Researcher: How does the starting design, an 80-residue minibinder, sit on its target, a BolA-like protein from Caenorhabditis?

Target: MSSPADRVKTLLEEAIKPEKLNVIDESGGCEGFKFRILIIAEAFAGKRTLQNHRIVQEALAPIMKETHALTICAYAPEKWNQMTTEDREVAGCLDLAEGI

Starting design: KKKEKKKKKAAKSSDKEDILEYLYEKFLKLMNIFKKLKSSGSGSSKLIEIIYIRIKELGDQLYELDPDFYFYYYLKFILQ

Modelled complex:
Amino acid sequence: MSSPADRVKTLLEEAIKPEKLNVIDESGGCEGFKFRILIIAEAFAGKRTLQNHRIVQEALAPIMKETHALTICAYAPEKWNQMTTEDREVAGCLDLAEGI
Amino acid sequence: KKKEKKKKKAAKSSDKEDILEYLYEKFLKLMNIFKKLKSSGSGSSKLIEIIYIRIKELGDQLYELDPDFYFYYYLKFILQ
């Protein structure tokens, strides 16, 4: 009995082994899944934004057919720790940090 | 700037990836602005339409360069 968000968390934990992970399920109706994800992992170190987001989408391949919206905040721990509150807000990731 | 030029398919592939990264970062910035304007109710209908068109153009460019990545996915959902 995994919620959709629990399935997302499991897929990301197994594939990426993040140090911090927050998944917000914004699915409100029958239109498919809408997720916002903050994921902090060493796997993202030294990589560019598109590369990091590809890693996340590949990990979520089993549920992508059912996913209508996916907002990704993917950072290495060092990069995330260096980001100020303003940096995180500009990236659209500040409210996701409240769940970690 | 160190240039180790491989004037082969690898060089073209690297340039394509640089273009993809640039376009994707622009795409994400506009998506964030669009979401804030829609949720806050503060954007005019004309501004929102202009940003939507630019997001769509970027999404089309990204799709042409890398059709395996789901760029259109964000666009479809944001703009409903």

Modeller: Every structure and outcome here is a computed prediction, plausible but unverified by experiment. The binder's first helix lies along target Arg48, Thr49, Leu50 and His53, while binder Glu17, Asp18 and Asp66 form salt bridges with target Arg48 or Arg54. A binder loop sets Phe69 against the target's helix, and the binder's third helix reaches the target's strands.

Researcher: The first trial is Tyr73Val, in the binder's third helix. Which way does binding move?

Modeller: Upward: predicted binding improves. The tyrosine only grazes target Thr67 and His68, whereas valine packs against the strand at target Ala69 and Leu70. Binder Tyr74 also gains a hydrogen bond to target His53. The compact side chain probably lets this helix settle closer. This variant becomes the current lead.

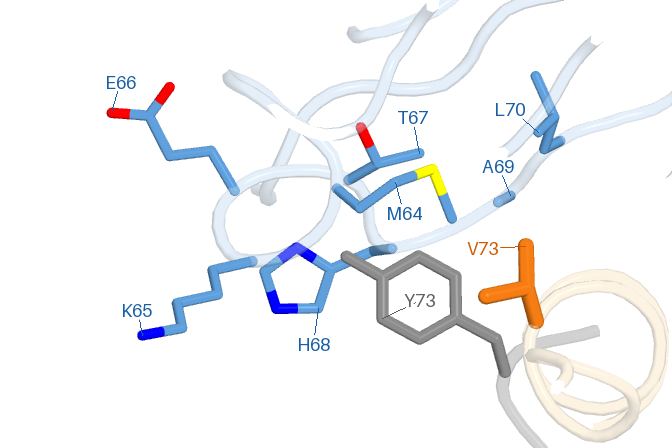
Tyr73Val beside target Thr67, His68, Ala69 and Leu70, with the old side chain gray, the new one orange and target residues blue. The close-ups each come from a single predicted structure, whose polar contacts are dashed; a bond that most other predictions lack is treated as absent in the text.

Researcher: Can Phe69Met, in the binder's loop, out-bind the current lead?

Modeller: No, it is predicted to fall short. Methionine reaches the same target residues, Leu50, His53, Arg54 and Gln57, but the pose shifts. Binder Val73 loses its packing on the strand, and binder Tyr74 its hydrogen bond to target His53. A rigid ring may hold the binder in position better than a flexible chain.

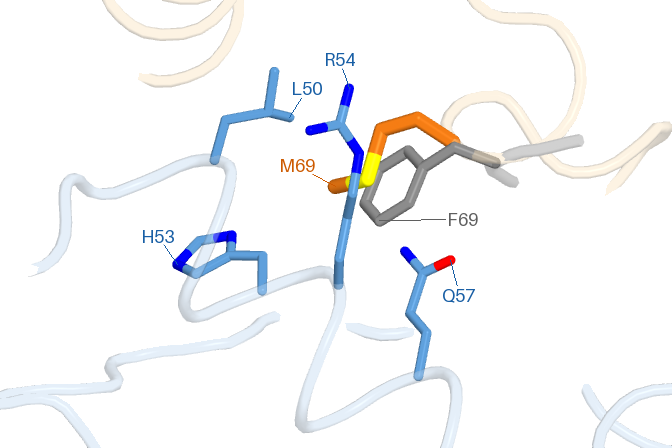
Phe69Met with target Leu50, His53, Arg54 and Gln57.

Researcher: True or false: Tyr24Phe with Lys36Arg, both in the first helix, makes a weaker binder.

Modeller: False, it is predicted to be stronger. Phe24 gives up tyrosine's hydrogen bond to target His53 but still packs on that residue, Thr49 and Leu50. Arg36 loses lysine's salt bridge with target Glu89 and only brushes Val90. Meanwhile, binder Val73 gains a backbone hydrogen bond to target Leu70. Neither mutation can be credited alone, and both are carried forward.

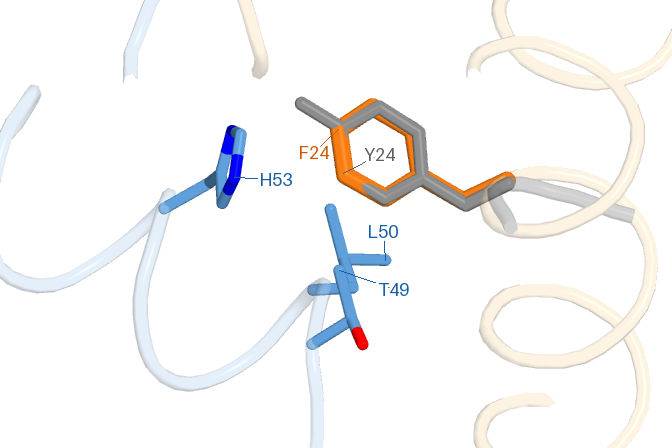
Tyr24Phe with target Thr49, Leu50 and His53.

Researcher: Does Glu21Leu with Phe24Leu undermine what the current lead does well?

Modeller: Yes, severely: the prediction no longer places the binder reliably. In the current lead, Glu21 packs on target Arg48 and Leu50 and hydrogen-bonds to the backbone of Thr49, Leu50 and Gln51. Leucine's side chain cannot make such bonds, and at binder position 24 it replaces a broad ring. Either loss could be responsible.

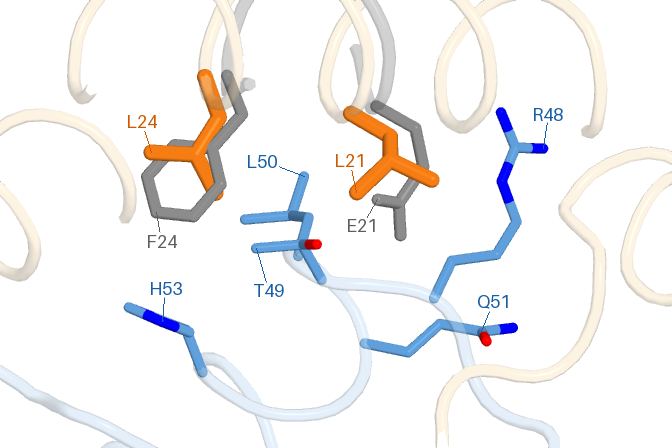
Glu21Leu and Phe24Leu, laid onto the earlier pose, with target Arg48 to Gln51 and His53.

Researcher: Does Leu20Arg with Glu21Val, in the same helix, strengthen or weaken the complex?

Modeller: It is predicted to weaken it greatly, leaving no dependable pose. Binder Leu20 packs against target Leu50, so arginine would bring a charge to a hydrophobic contact near target Arg54. Valine also removes the hydrogen-bonding carboxylate of binder Glu21. The trial cannot separate these effects.

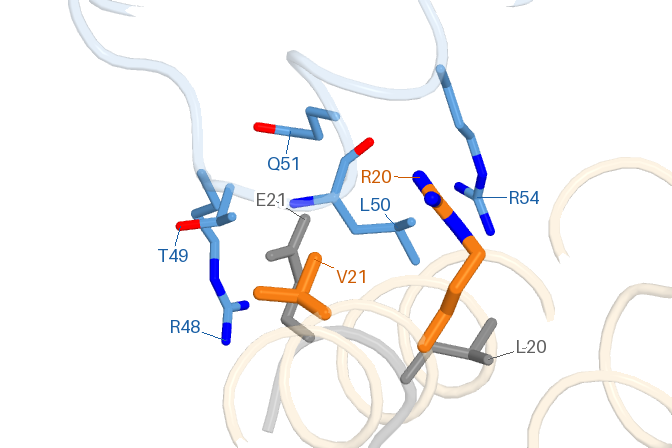
Leu20Arg and Glu21Val, laid onto the earlier pose, with target Arg48 to Gln51 and Arg54.

Researcher: What direction does binding take with Leu28Lys, farther along that helix?

Modeller: Sharply downward in the prediction, with no trustworthy placement. Binder Leu28 touches target Thr49 and His53 only lightly, so its contacts hardly explain so large an effect. Perhaps lysine puts a charge somewhere partly buried, or disturbs the binder's own packing.

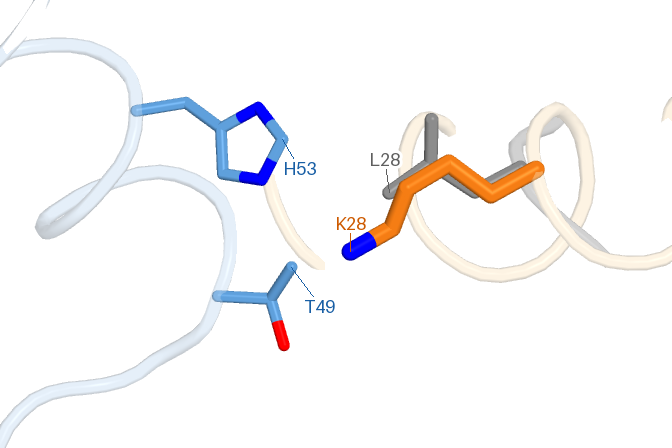
Leu28Lys, laid onto the earlier pose, with target Thr49 and His53.

Researcher: Can Phe24Ser do better than the current lead?

Modeller: No, it is predicted to fall far short, and its position on the target becomes uncertain. Phenylalanine covers target Thr49, Leu50 and His53, a surface that small, polar serine could not span. Because this mutation comes alone, it points to a need for hydrophobic bulk here.

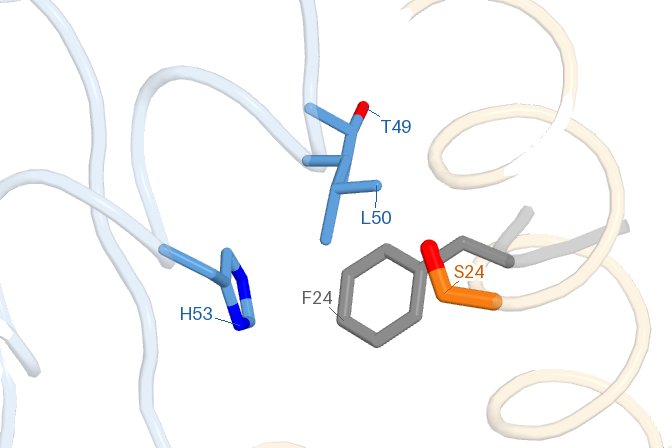
Phe24Ser, laid onto the earlier pose, with target Thr49, Leu50 and His53.

Researcher: True or false: Phe24Trp, together with Tyr70Ala in the binder's loop, weakens binding.

Modeller: True, predicted binding becomes much weaker. Tryptophan keeps the packing on target Thr49, Leu50 and His53 and adds a hydrogen bond to His53, but binder Tyr74 stops packing on that histidine. Alanine keeps a backbone hydrogen bond to target Gln57 while losing tyrosine's contact with Met64. The larger ring may crowd its neighbours, though either mutation could be at fault.

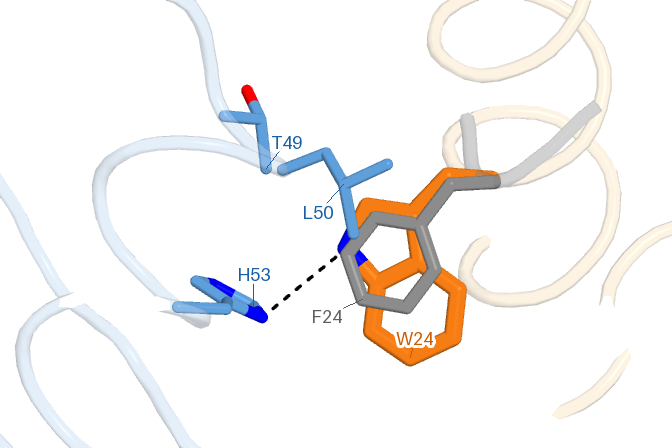
Phe24Trp with target Thr49, Leu50 and His53.

Researcher: Does Phe77Tyr, in the third helix, undercut the current lead?

Modeller: No, it keeps pace in the prediction. The ring still lies across the target's strands at Lys34, Arg36 and Ala69 to Thr71, though it loses target Phe35. The hydroxyl allows hydrogen bonds to target Glu26 and Arg36, which may merely repay the cost of shedding water. The binder keeps Phe77.

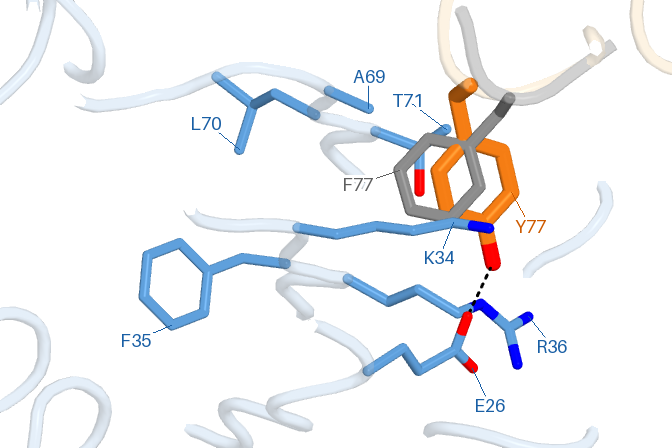
Phe77Tyr with target Glu26, Lys34 to Arg36, and Ala69 to Thr71.

Researcher: Is the complex stronger or weaker with Asp66Gly, in the binder's loop?

Modeller: Much weaker, as modelled. Aspartate forms a salt bridge with target Arg54, while glycine makes no lasting contact. Binder Lys35 also ends up near the like charge of target Arg36. Losing the charge pair probably matters, and glycine may loosen the loop too.

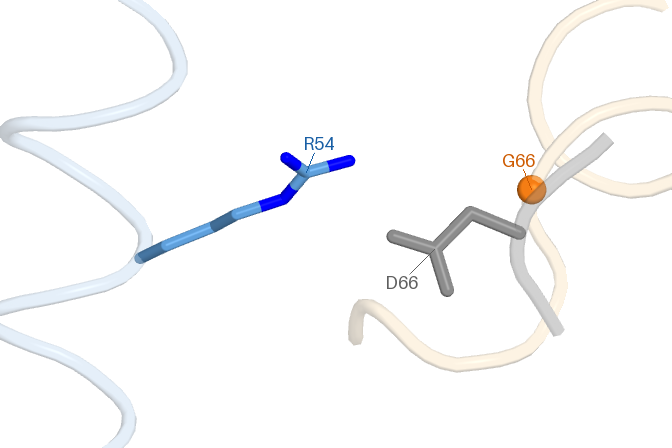
Asp66Gly with target Arg54.

Researcher: Which way does binding go with Tyr70Asp, in the same loop?

Modeller: Upward: it is predicted to improve. Aspartate keeps the backbone hydrogen bond to target Gln57 and gives up the packing on Met64. Binder Glu21 shifts toward target Thr49, and binder Asn32 gains a hydrogen bond to the backbone of target Val90. Aspartate adds no contact itself, so the reason is unclear. The Met64 contact does look dispensable, which casts more suspicion on tryptophan in the earlier pair. This variant is now the current lead.

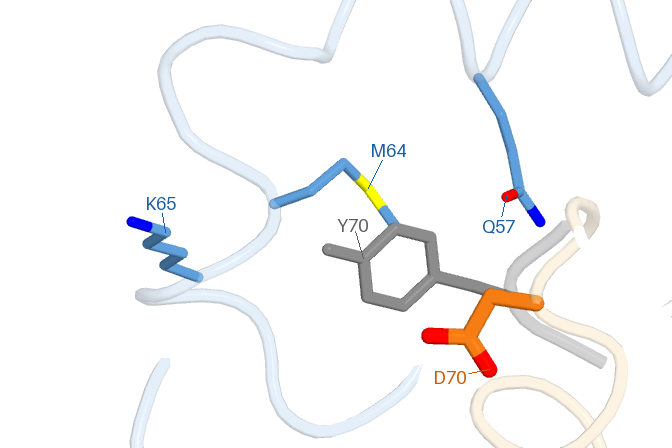
Tyr70Asp with target Gln57, Met64 and Lys65.

Researcher: Can its neighbour Phe71Leu out-bind the current lead?

Modeller: No, predicted binding is weaker. Phenylalanine packs on target Leu50, whereas leucine holds no steady contact, probably because it lacks the reach. New packing by binder Val73 on target Met64, and by binder Lys76 on target Ala69, does not appear to compensate.

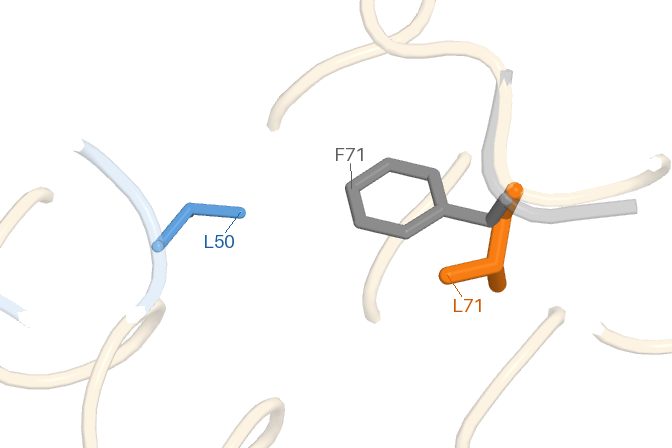
Phe71Leu with target Leu50.

Researcher: True or false: Lys12Ser, early in the first helix, makes a weaker binder.

Modeller: False; predicted binding barely shifts. Neither lysine nor serine has a lasting contact with the target, so the interface probably gains and loses little. The mutation is not kept.

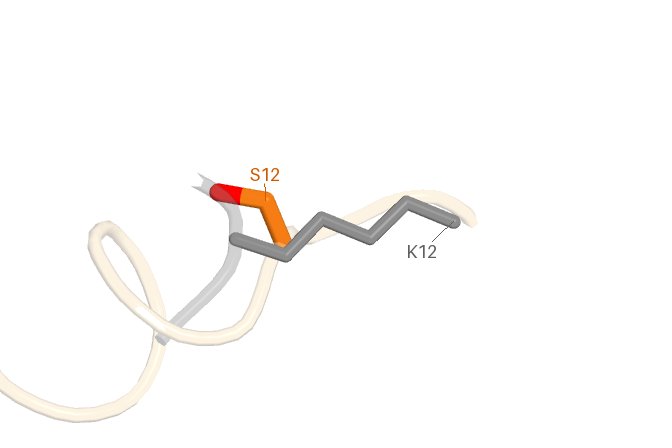
Lys12Ser, with no target residue near enough to be drawn.

Researcher: Does Phe69Val undermine what the current lead does well?

Modeller: Yes, it is predicted to. The ring spans target Leu50, His53, Arg54 and Gln57, but valine reaches only Arg54. Binder Lys35 also loses its hydrogen bond to target Thr71. Taken with the methionine result, this suggests the site wants both the size and the flat shape of a ring.

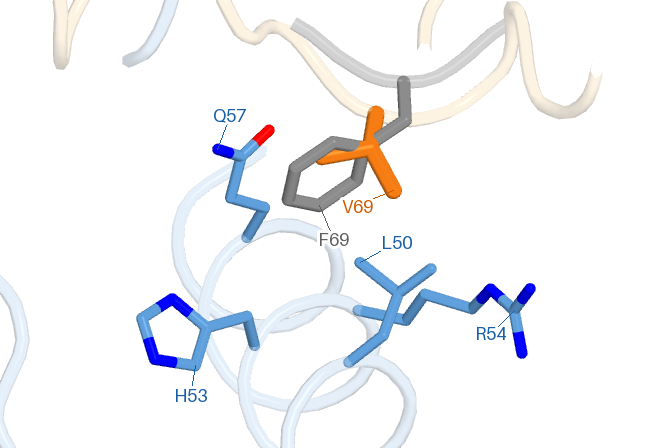
Phe69Val with target Leu50, His53, Arg54 and Gln57.

Researcher: Does Lys76Arg, in the third helix, strengthen or weaken the complex?

Modeller: Neither, according to the prediction. Both side chains pack on target His68, and arginine adds a hydrogen bond to its backbone. That may be offset elsewhere, since binder Lys35 loses target Thr71 and binder Phe77 loses target Phe35. Lysine stays.

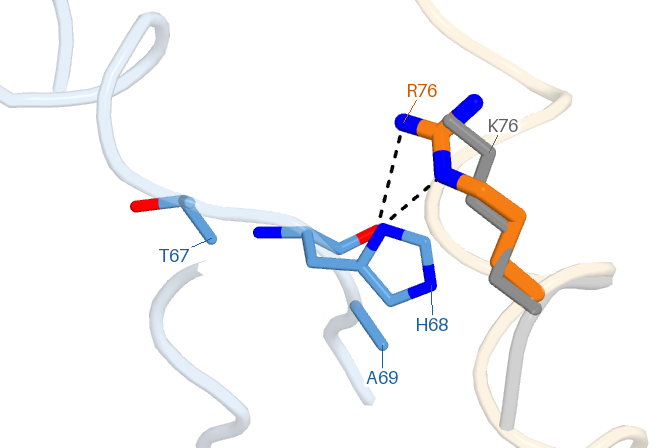
Lys76Arg with target Thr67, His68 and Ala69.

Researcher: What is the direction for Glu25Asp, in the first helix?

Modeller: There is no clear change in predicted binding. The shorter acid still hydrogen-bonds to target Thr49, while binder Glu21 trades some contact with Thr49 for target Leu50 and Gln51. Either length seems to serve, and the current lead stands.

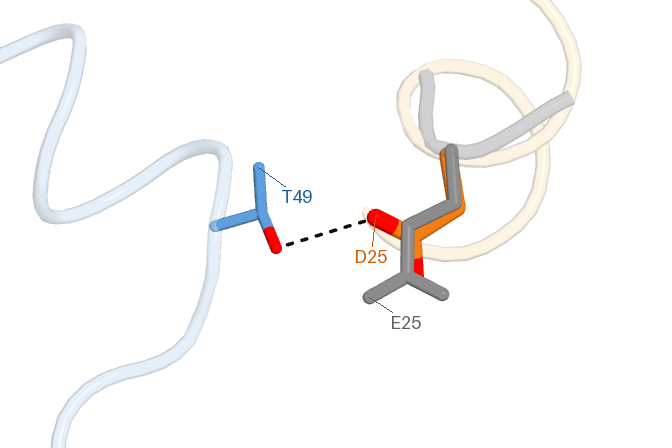
Glu25Asp with target Thr49.

Researcher: Can Glu21Arg out-bind the current lead?

Modeller: No, it is predicted to fall far short, with no credible pose. Glutamate accepts hydrogen bonds from target Thr49 and the backbone there and at Leu50. Exposed backbone amides at the start of a helix suit a negative charge, whereas arginine is a donor and would face target Arg48. This fits both earlier variants that removed the glutamate.

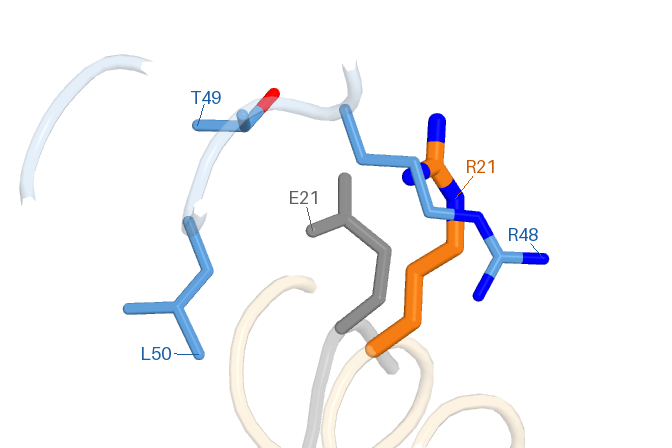
Glu21Arg, laid onto the earlier pose, with target Arg48, Thr49 and Leu50.

Researcher: Which design is best overall?

Modeller: The one combining Tyr73Val, Tyr24Phe, Lys36Arg and Tyr70Asp. It is predicted to bind far better than the starting design, with a confidently modelled interface.

Final design: KKKEKKKKKAAKSSDKEDILEYLFEKFLKLMNIFKRLKSSGSGSSKLIEIIYIRIKELGDQLYELDPDFDFYVYLKFILQ

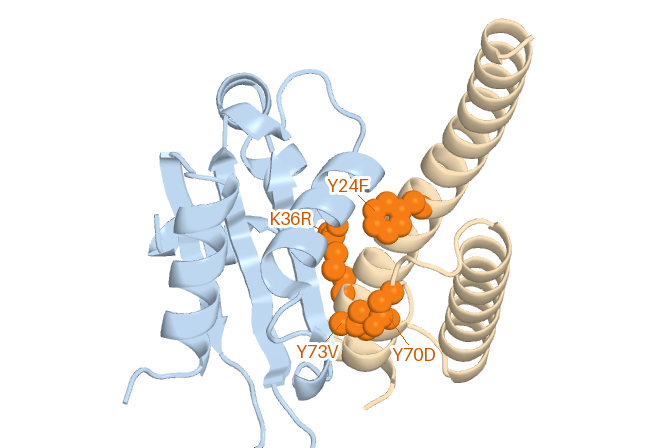
The final complex, with the target pale blue, the binder pale orange and side chains that differ from the start as orange spheres.

Researcher: What does this target want from a binder?

Modeller: The predictions favor acids facing its basic patch: binder Glu21 at the start of the target helix beside Arg48, and binder Asp66 against target Arg54. They also favor hydrophobic cover around target Leu50 and His53, with phenylalanines at binder positions 24, 69 and 71, supported by binder Leu20 and Leu28. Against the target's strands, they prefer compact valine at binder position 73 and accept either phenylalanine or tyrosine at 77. Binder position 70 does well with aspartate, and positions 12, 25 and 76 tolerate the substitutions tried.

They argue against removing or reversing those key acids, shrinking the rings around target Leu50, or putting lysine at binder position 28. Tryptophan at binder position 24 and arginine at 20 are suspect, though neither appears alone. An extra hydrogen bond is not enough by itself to improve predicted binding.